Interviewer: The target is an AprI/Inh family metalloprotease inhibitor from the Pseudomonas chlororaphis group: MTPHTLSCKTATWLLATLTIFYGALTMASSLRLADPSELVGHWQLQQAADPANGCTLDLLQNAALGDGAECLSKWIGEAAVGWFPEPDGIAITGREGSKVIFFSRQKDGLYEARLKSDGLIVLQRAAN

The starting nanobody is: QVQLVESGGGLVQAGGSLRLSCAASGATISDFLMTWFRQAPGKEREFVAAVLHNGSRATYLPSVKGRFTISRDNAKNTVYLQMSSLKPEDTAVYYCGGIDLRVPTPGGLETYWGQGTQVTVSS

Designer: Every structure here is a computed model, and every binding outcome is predicted from those models rather than measured.

Interviewer: Numbering sequentially along each chain, the first mutant is A58I in CDR2 with R102S in CDR3, written A58->I/R102->S. The old residues make backbone hydrogen bonds to target R114 and Q124, respectively. What happens?

Designer: It comes out ahead in the prediction and becomes the running best. Both new residues only graze those partners, while binder R57 gains packing against target L120. The contacts don't clearly explain the gain.

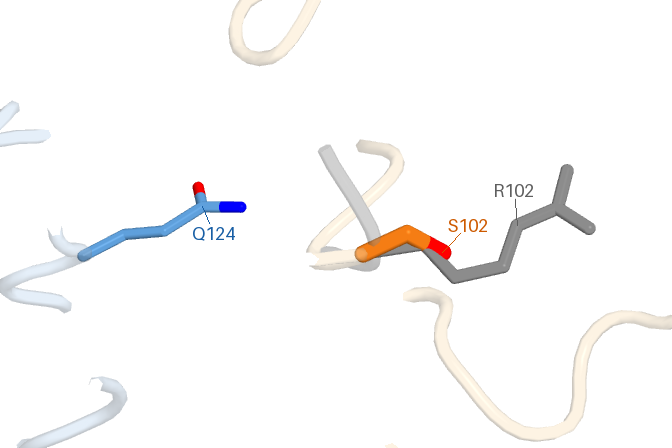
R102->S beside target Q124, with the old side chain gray, the new one orange and target residues blue. The close-ups each come from a single predicted structure, whose polar contacts are dashed; only those that persist from model to model count as bonds in the text.

Interviewer: In CDR1, L33 rests against target A48. What about L33->F?

Designer: That is a poorer predicted binder. The nanobody sits differently, with its F33 against the target's own L33, E86 and P87. The ring may not fit the original site.

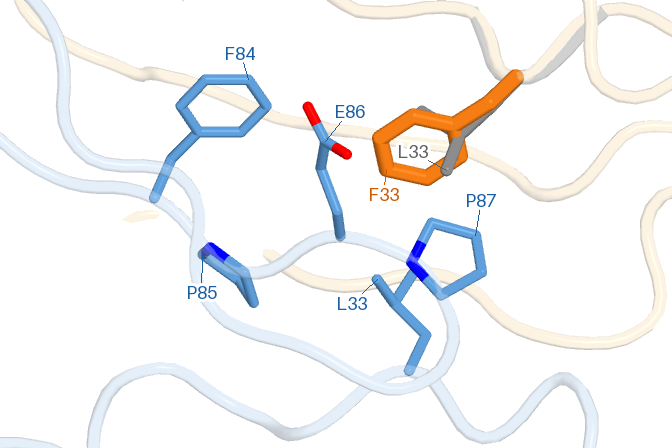
L33->F near target L33, E86 and P87, with the old binder overlaid on the new pose.

Interviewer: Next is S30->D/R57->S/P104->V/T105->P. S30 in CDR1 has no steady partner, and CDR3's P104 and T105 graze target A127. R57 in CDR2 meets target L120 and salt-bridges E112, close to R114.

Designer: Together they are expected to help, and all are kept. S57 hydrogen-bonds to target E112, and V104 lies against target Q44, Q124 and A126, while D30 and P105 make no lasting contact. Less repulsion from R114 and closer CDR3 packing may both contribute, but neither is isolated.

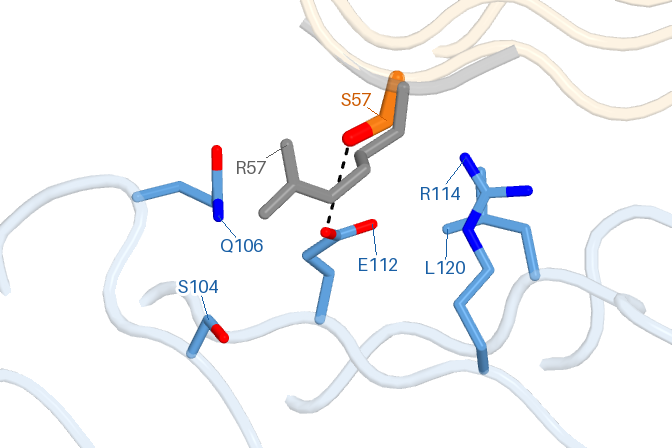
R57->S among target Q106, E112, R114 and L120.

Interviewer: And S56->I, where the CDR2 serine brushes target Q106?

Designer: It is a better predicted binder and the new running best. I56 has no consistent target partner, so the contacts leave this unexplained.

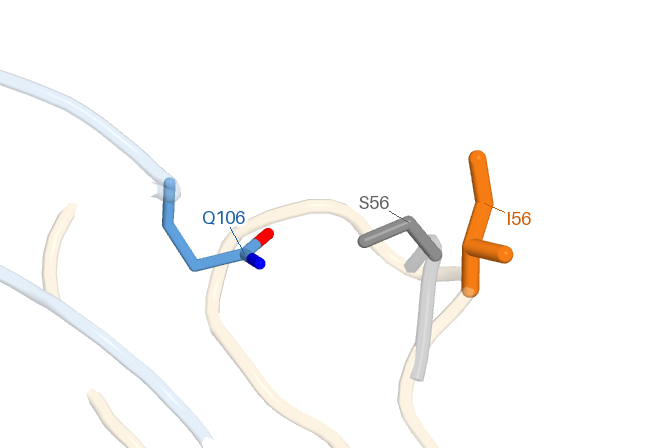
S56->I near target Q106.

Interviewer: Binder I58 now shows a backbone hydrogen bond to target R114. What does I58->T do?

Designer: The prediction is about level, so isoleucine stays. Threonine keeps the bond, which plausibly depends little on the side chain.

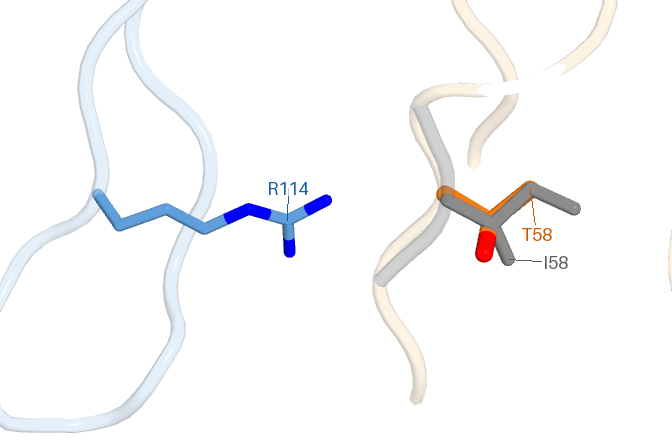
I58->T beside target R114.

Interviewer: H53 in CDR2 lightly touches target Q106, K107 and L110. How does H53->W fare?

Designer: It comes out far behind in the prediction. Tryptophan presses against those same residues, so more contact need not be favorable. Its bulk may strain the loop's fit.

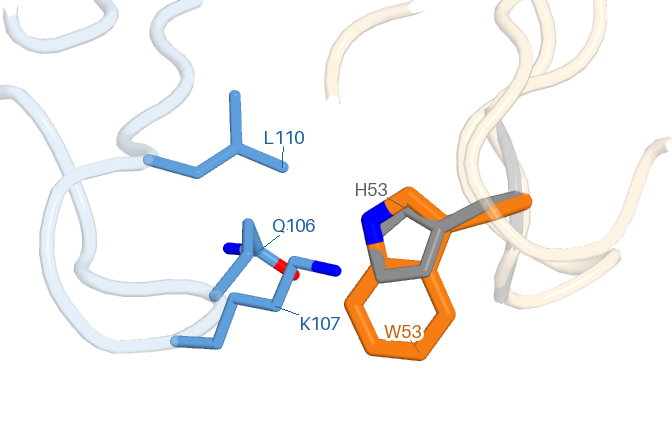
H53->W beside target Q106, K107 and L110.

Interviewer: Consider L33->W/S57->N/V103->S/V104->Y. L33 meets target A48 and S57 bonds to target E112. In CDR3, V103 skims target Q124, and V104 contacts target Q124 and A126.

Designer: This is a much poorer predicted binder, with no reliable bound arrangement. Tryptophan may crowd position 33, as suspected for phenylalanine, but the other replacements could matter too.

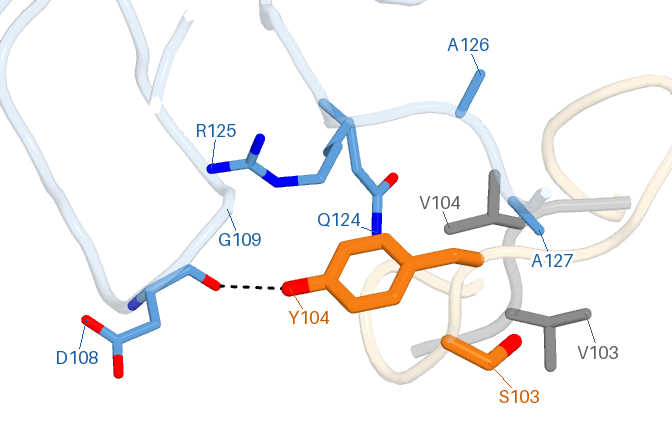
V103->S/V104->Y near target Q124, R125, A126 and A127.

Interviewer: What about L52->Y/L109->M? L52 in CDR2 lies against target E112, and L109 in CDR3 against target Q44 and Q46.

Designer: The pair is expected to hurt badly. The nanobody's placement is uncertain, so I can't tell whether the bulky ring or the flexible methionine is responsible.

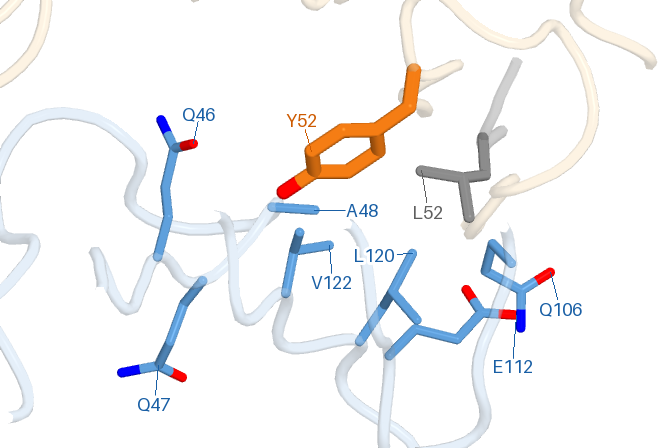
L52->Y among target Q106, E112, L120 and V122.

Interviewer: A50 in CDR2 just reaches target A48. And A50->M?

Designer: It falls far behind in the prediction, and no convincing complex emerges. There is probably too little room for a long side chain.

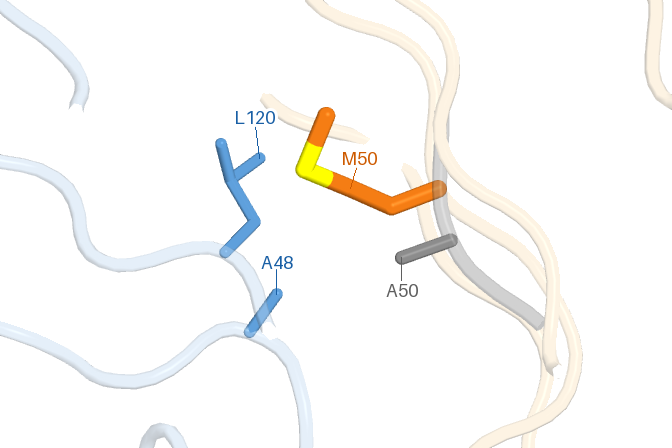
A50->M near target A48 and L120.

Interviewer: In CDR3, I99 sits against target P51, and V104 against target Q124 and A126. How about I99->V/V104->F?

Designer: That makes a poorer predicted binder. V99 still meets P51, F104 contacts target Q44 and A126, and framework F47 loses its packing against target A48. The interface may shift, through either replacement.

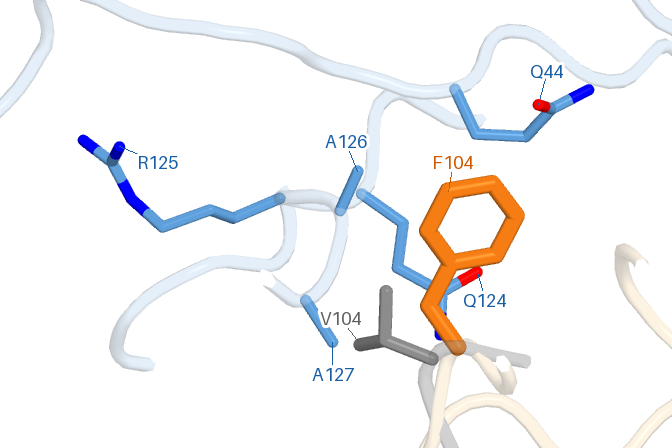
V104->F near target Q44, Q124 and A126.

Interviewer: What does L52->A do to the binder, given the leucine's contact with target E112?

Designer: It is expected to hurt. Alanine scarcely reaches target E112 and L120, although binder H53 gains packing against target Q106. Leucine likely fills space that a methyl group cannot.

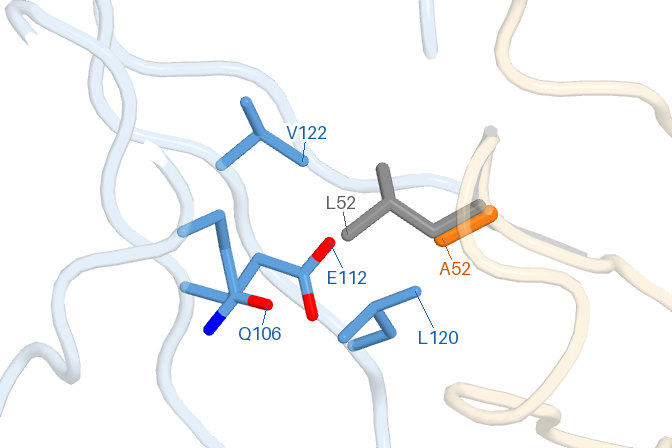
L52->A among target Q106, E112, L120 and V122.

Interviewer: And L33->V, at the contact with target A48?

Designer: The prediction puts it far behind. The shorter valine hardly touches A48. Since phenylalanine also loses, leucine's reach and shape seem to matter beyond simple hydrophobicity.

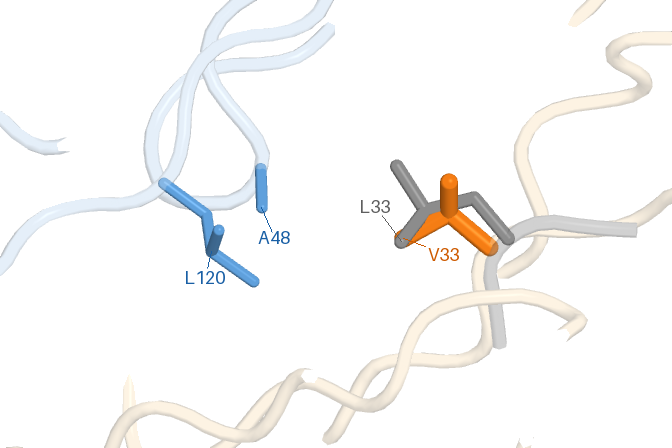
L33->V near target A48 and L120.

Interviewer: Next is D31->E/L33->V/S57->R/T111->F. D31 in CDR1 salt-bridges target K107, L33 and S57 meet target A48 and E112, and T111 in CDR3 grazes target P51.

Designer: It is a far poorer predicted binder, without a dependable placement. L33->V loses heavily alone and could suffice, so this says little about the other replacements.

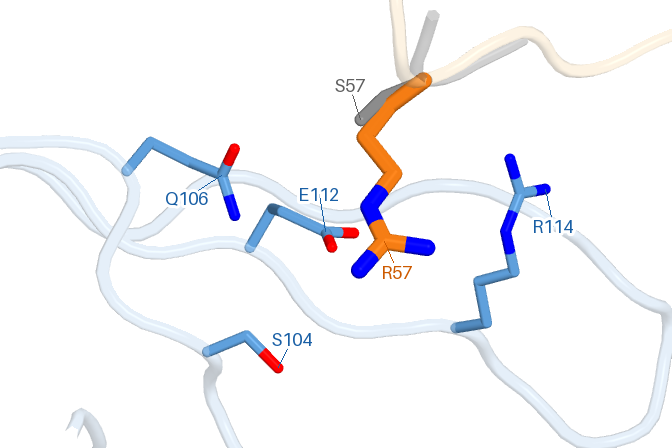
S57->R near target Q106, E112 and R114.

Interviewer: How about L33->N/S57->N, again at the contacts with target A48 and E112?

Designer: Those are expected to hurt greatly, and the model settles on no trustworthy complex. A polar amide may suit A48's methyl group poorly, though N57 could share the blame.

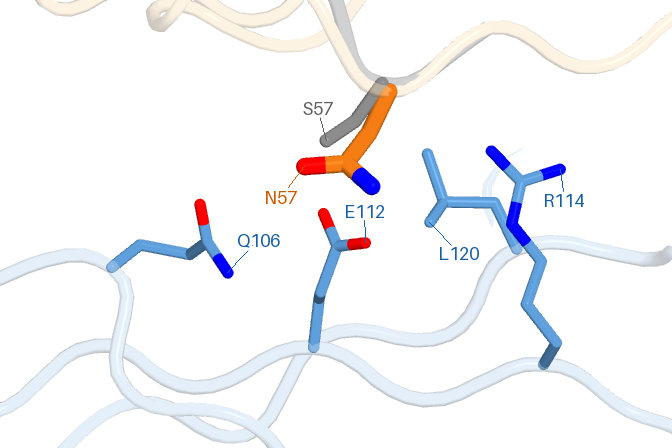
S57->N near target E112 and R114, with the mutant overlaid on the earlier design's pose.

Interviewer: L101 in CDR3 contacts target L110 and Q124, with a backbone hydrogen bond to Q124. What happens with L101->F?

Designer: It comes out ahead in the prediction and takes over as the running best. F101 keeps those interactions and adds target V122. Binder P105 now nestles against target Q44, Q124 and A126, while binder L109 loses target Q46. The ring probably covers the hydrophobic L110 and V122 patch more fully.

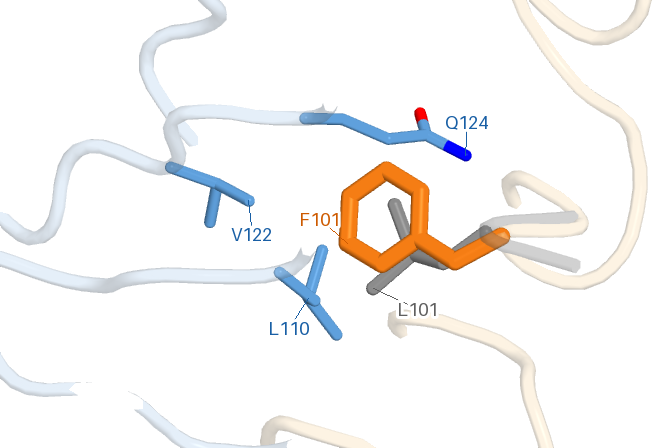
L101->F beside target L110, V122 and Q124.

Interviewer: N54 in CDR2 hydrogen-bonds to target Q106. What about N54->S?

Designer: The result is a much poorer predicted binder. S54 has no steady partner. Binder L52 loses target E112 and binder P105 loses target Q44 and Q124, though binder L109 regains target Q46. Serine may be too short for a bond that steadies the wider interface.

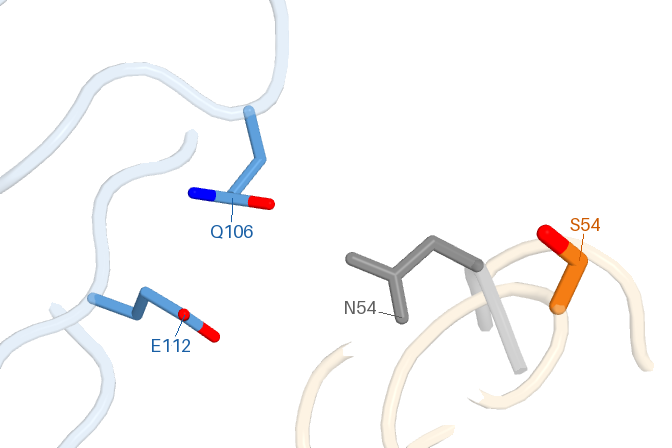
N54->S near target Q106 and E112.

Interviewer: And S57->K/T59->I? In CDR2, S57 bonds to target E112, while T59 hydrogen-bonds to target D118's backbone and leans on target L120.

Designer: It lands far behind in the prediction, with no reliable contacts to read. Isoleucine lacks threonine's hydroxyl, and lysine could bring positive charge near target R114. Either might contribute.

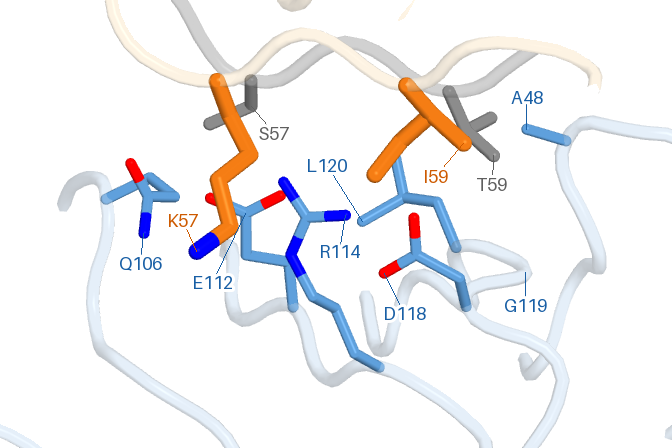
S57->K/T59->I near target E112, R114, D118 and L120.

Interviewer: Consider L52->K/N54->Q/S57->Y/P105->K. L52 and S57 meet target E112, and N54 bonds to target Q106. P105 contacts target Q44, Q124 and A126, and shares a backbone hydrogen bond with target A127.

Designer: The combination is expected to hurt severely, and its bound position is unresolved. Longer side chains may disturb CDR2, and losing proline may loosen CDR3, but the effects can't be separated.

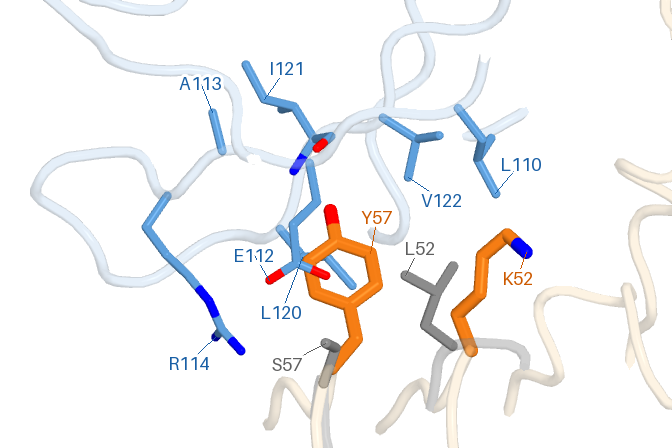
L52->K/S57->Y near target E112, R114 and L120, with the mutant overlaid on the earlier design's pose.

Interviewer: Which design is best overall?

Designer: The one carrying S30->D/S56->I/R57->S/A58->I/L101->F/R102->S/P104->V/T105->P. It is a far better predicted binder than the start, with a confidently modeled interface: QVQLVESGGGLVQAGGSLRLSCAASGATIDDFLMTWFRQAPGKEREFVAAVLHNGISITYLPSVKGRFTISRDNAKNTVYLQMSSLKPEDTAVYYCGGIDFSVVPPGGLETYWGQGTQVTVSS

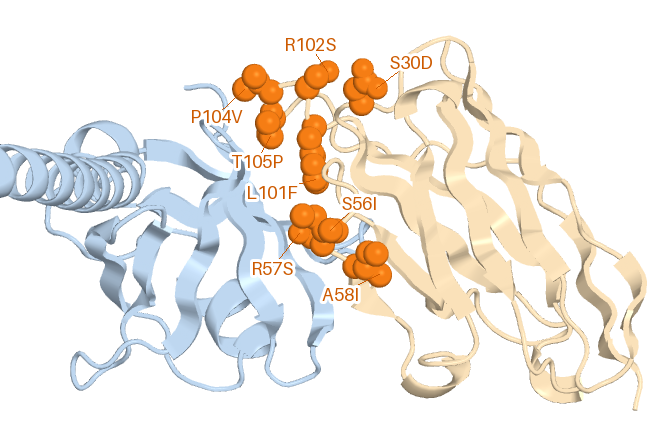
The final complex, with the target pale blue, the binder pale orange and side chains that differ from the start as orange spheres.

Interviewer: What does this target want from a binder?

Designer: The predictions favor closely fitted hydrophobic side chains: leucine at 33 against target A48, leucine at 52 against target E112, and phenylalanine at 101 over target L110 and V122. Binder F37, F47 and I99 cover the target loop containing A48, A49 and P51. In CDR3, F101 and V103 make backbone hydrogen bonds to target Q124, while compact V104 and P105 lie along target A126 and A127.

Among polar contacts, they favor asparagine at 54 for target Q106. The best design also has small hydroxyl side chains at 57 and 59 for target E112 and the D118 backbone, and salt bridges from binder D31 and K65 to target K107 and D118, though none of these is tested alone. Isoleucine is favored at 56 for unclear reasons, and 58 accepts isoleucine or threonine.

The predictions argue against bulk at 50 and 53, shortening 52 or 54, and replacing leucine at 33. Larger residues at 57 also look unpromising, but that evidence comes only from combined replacements.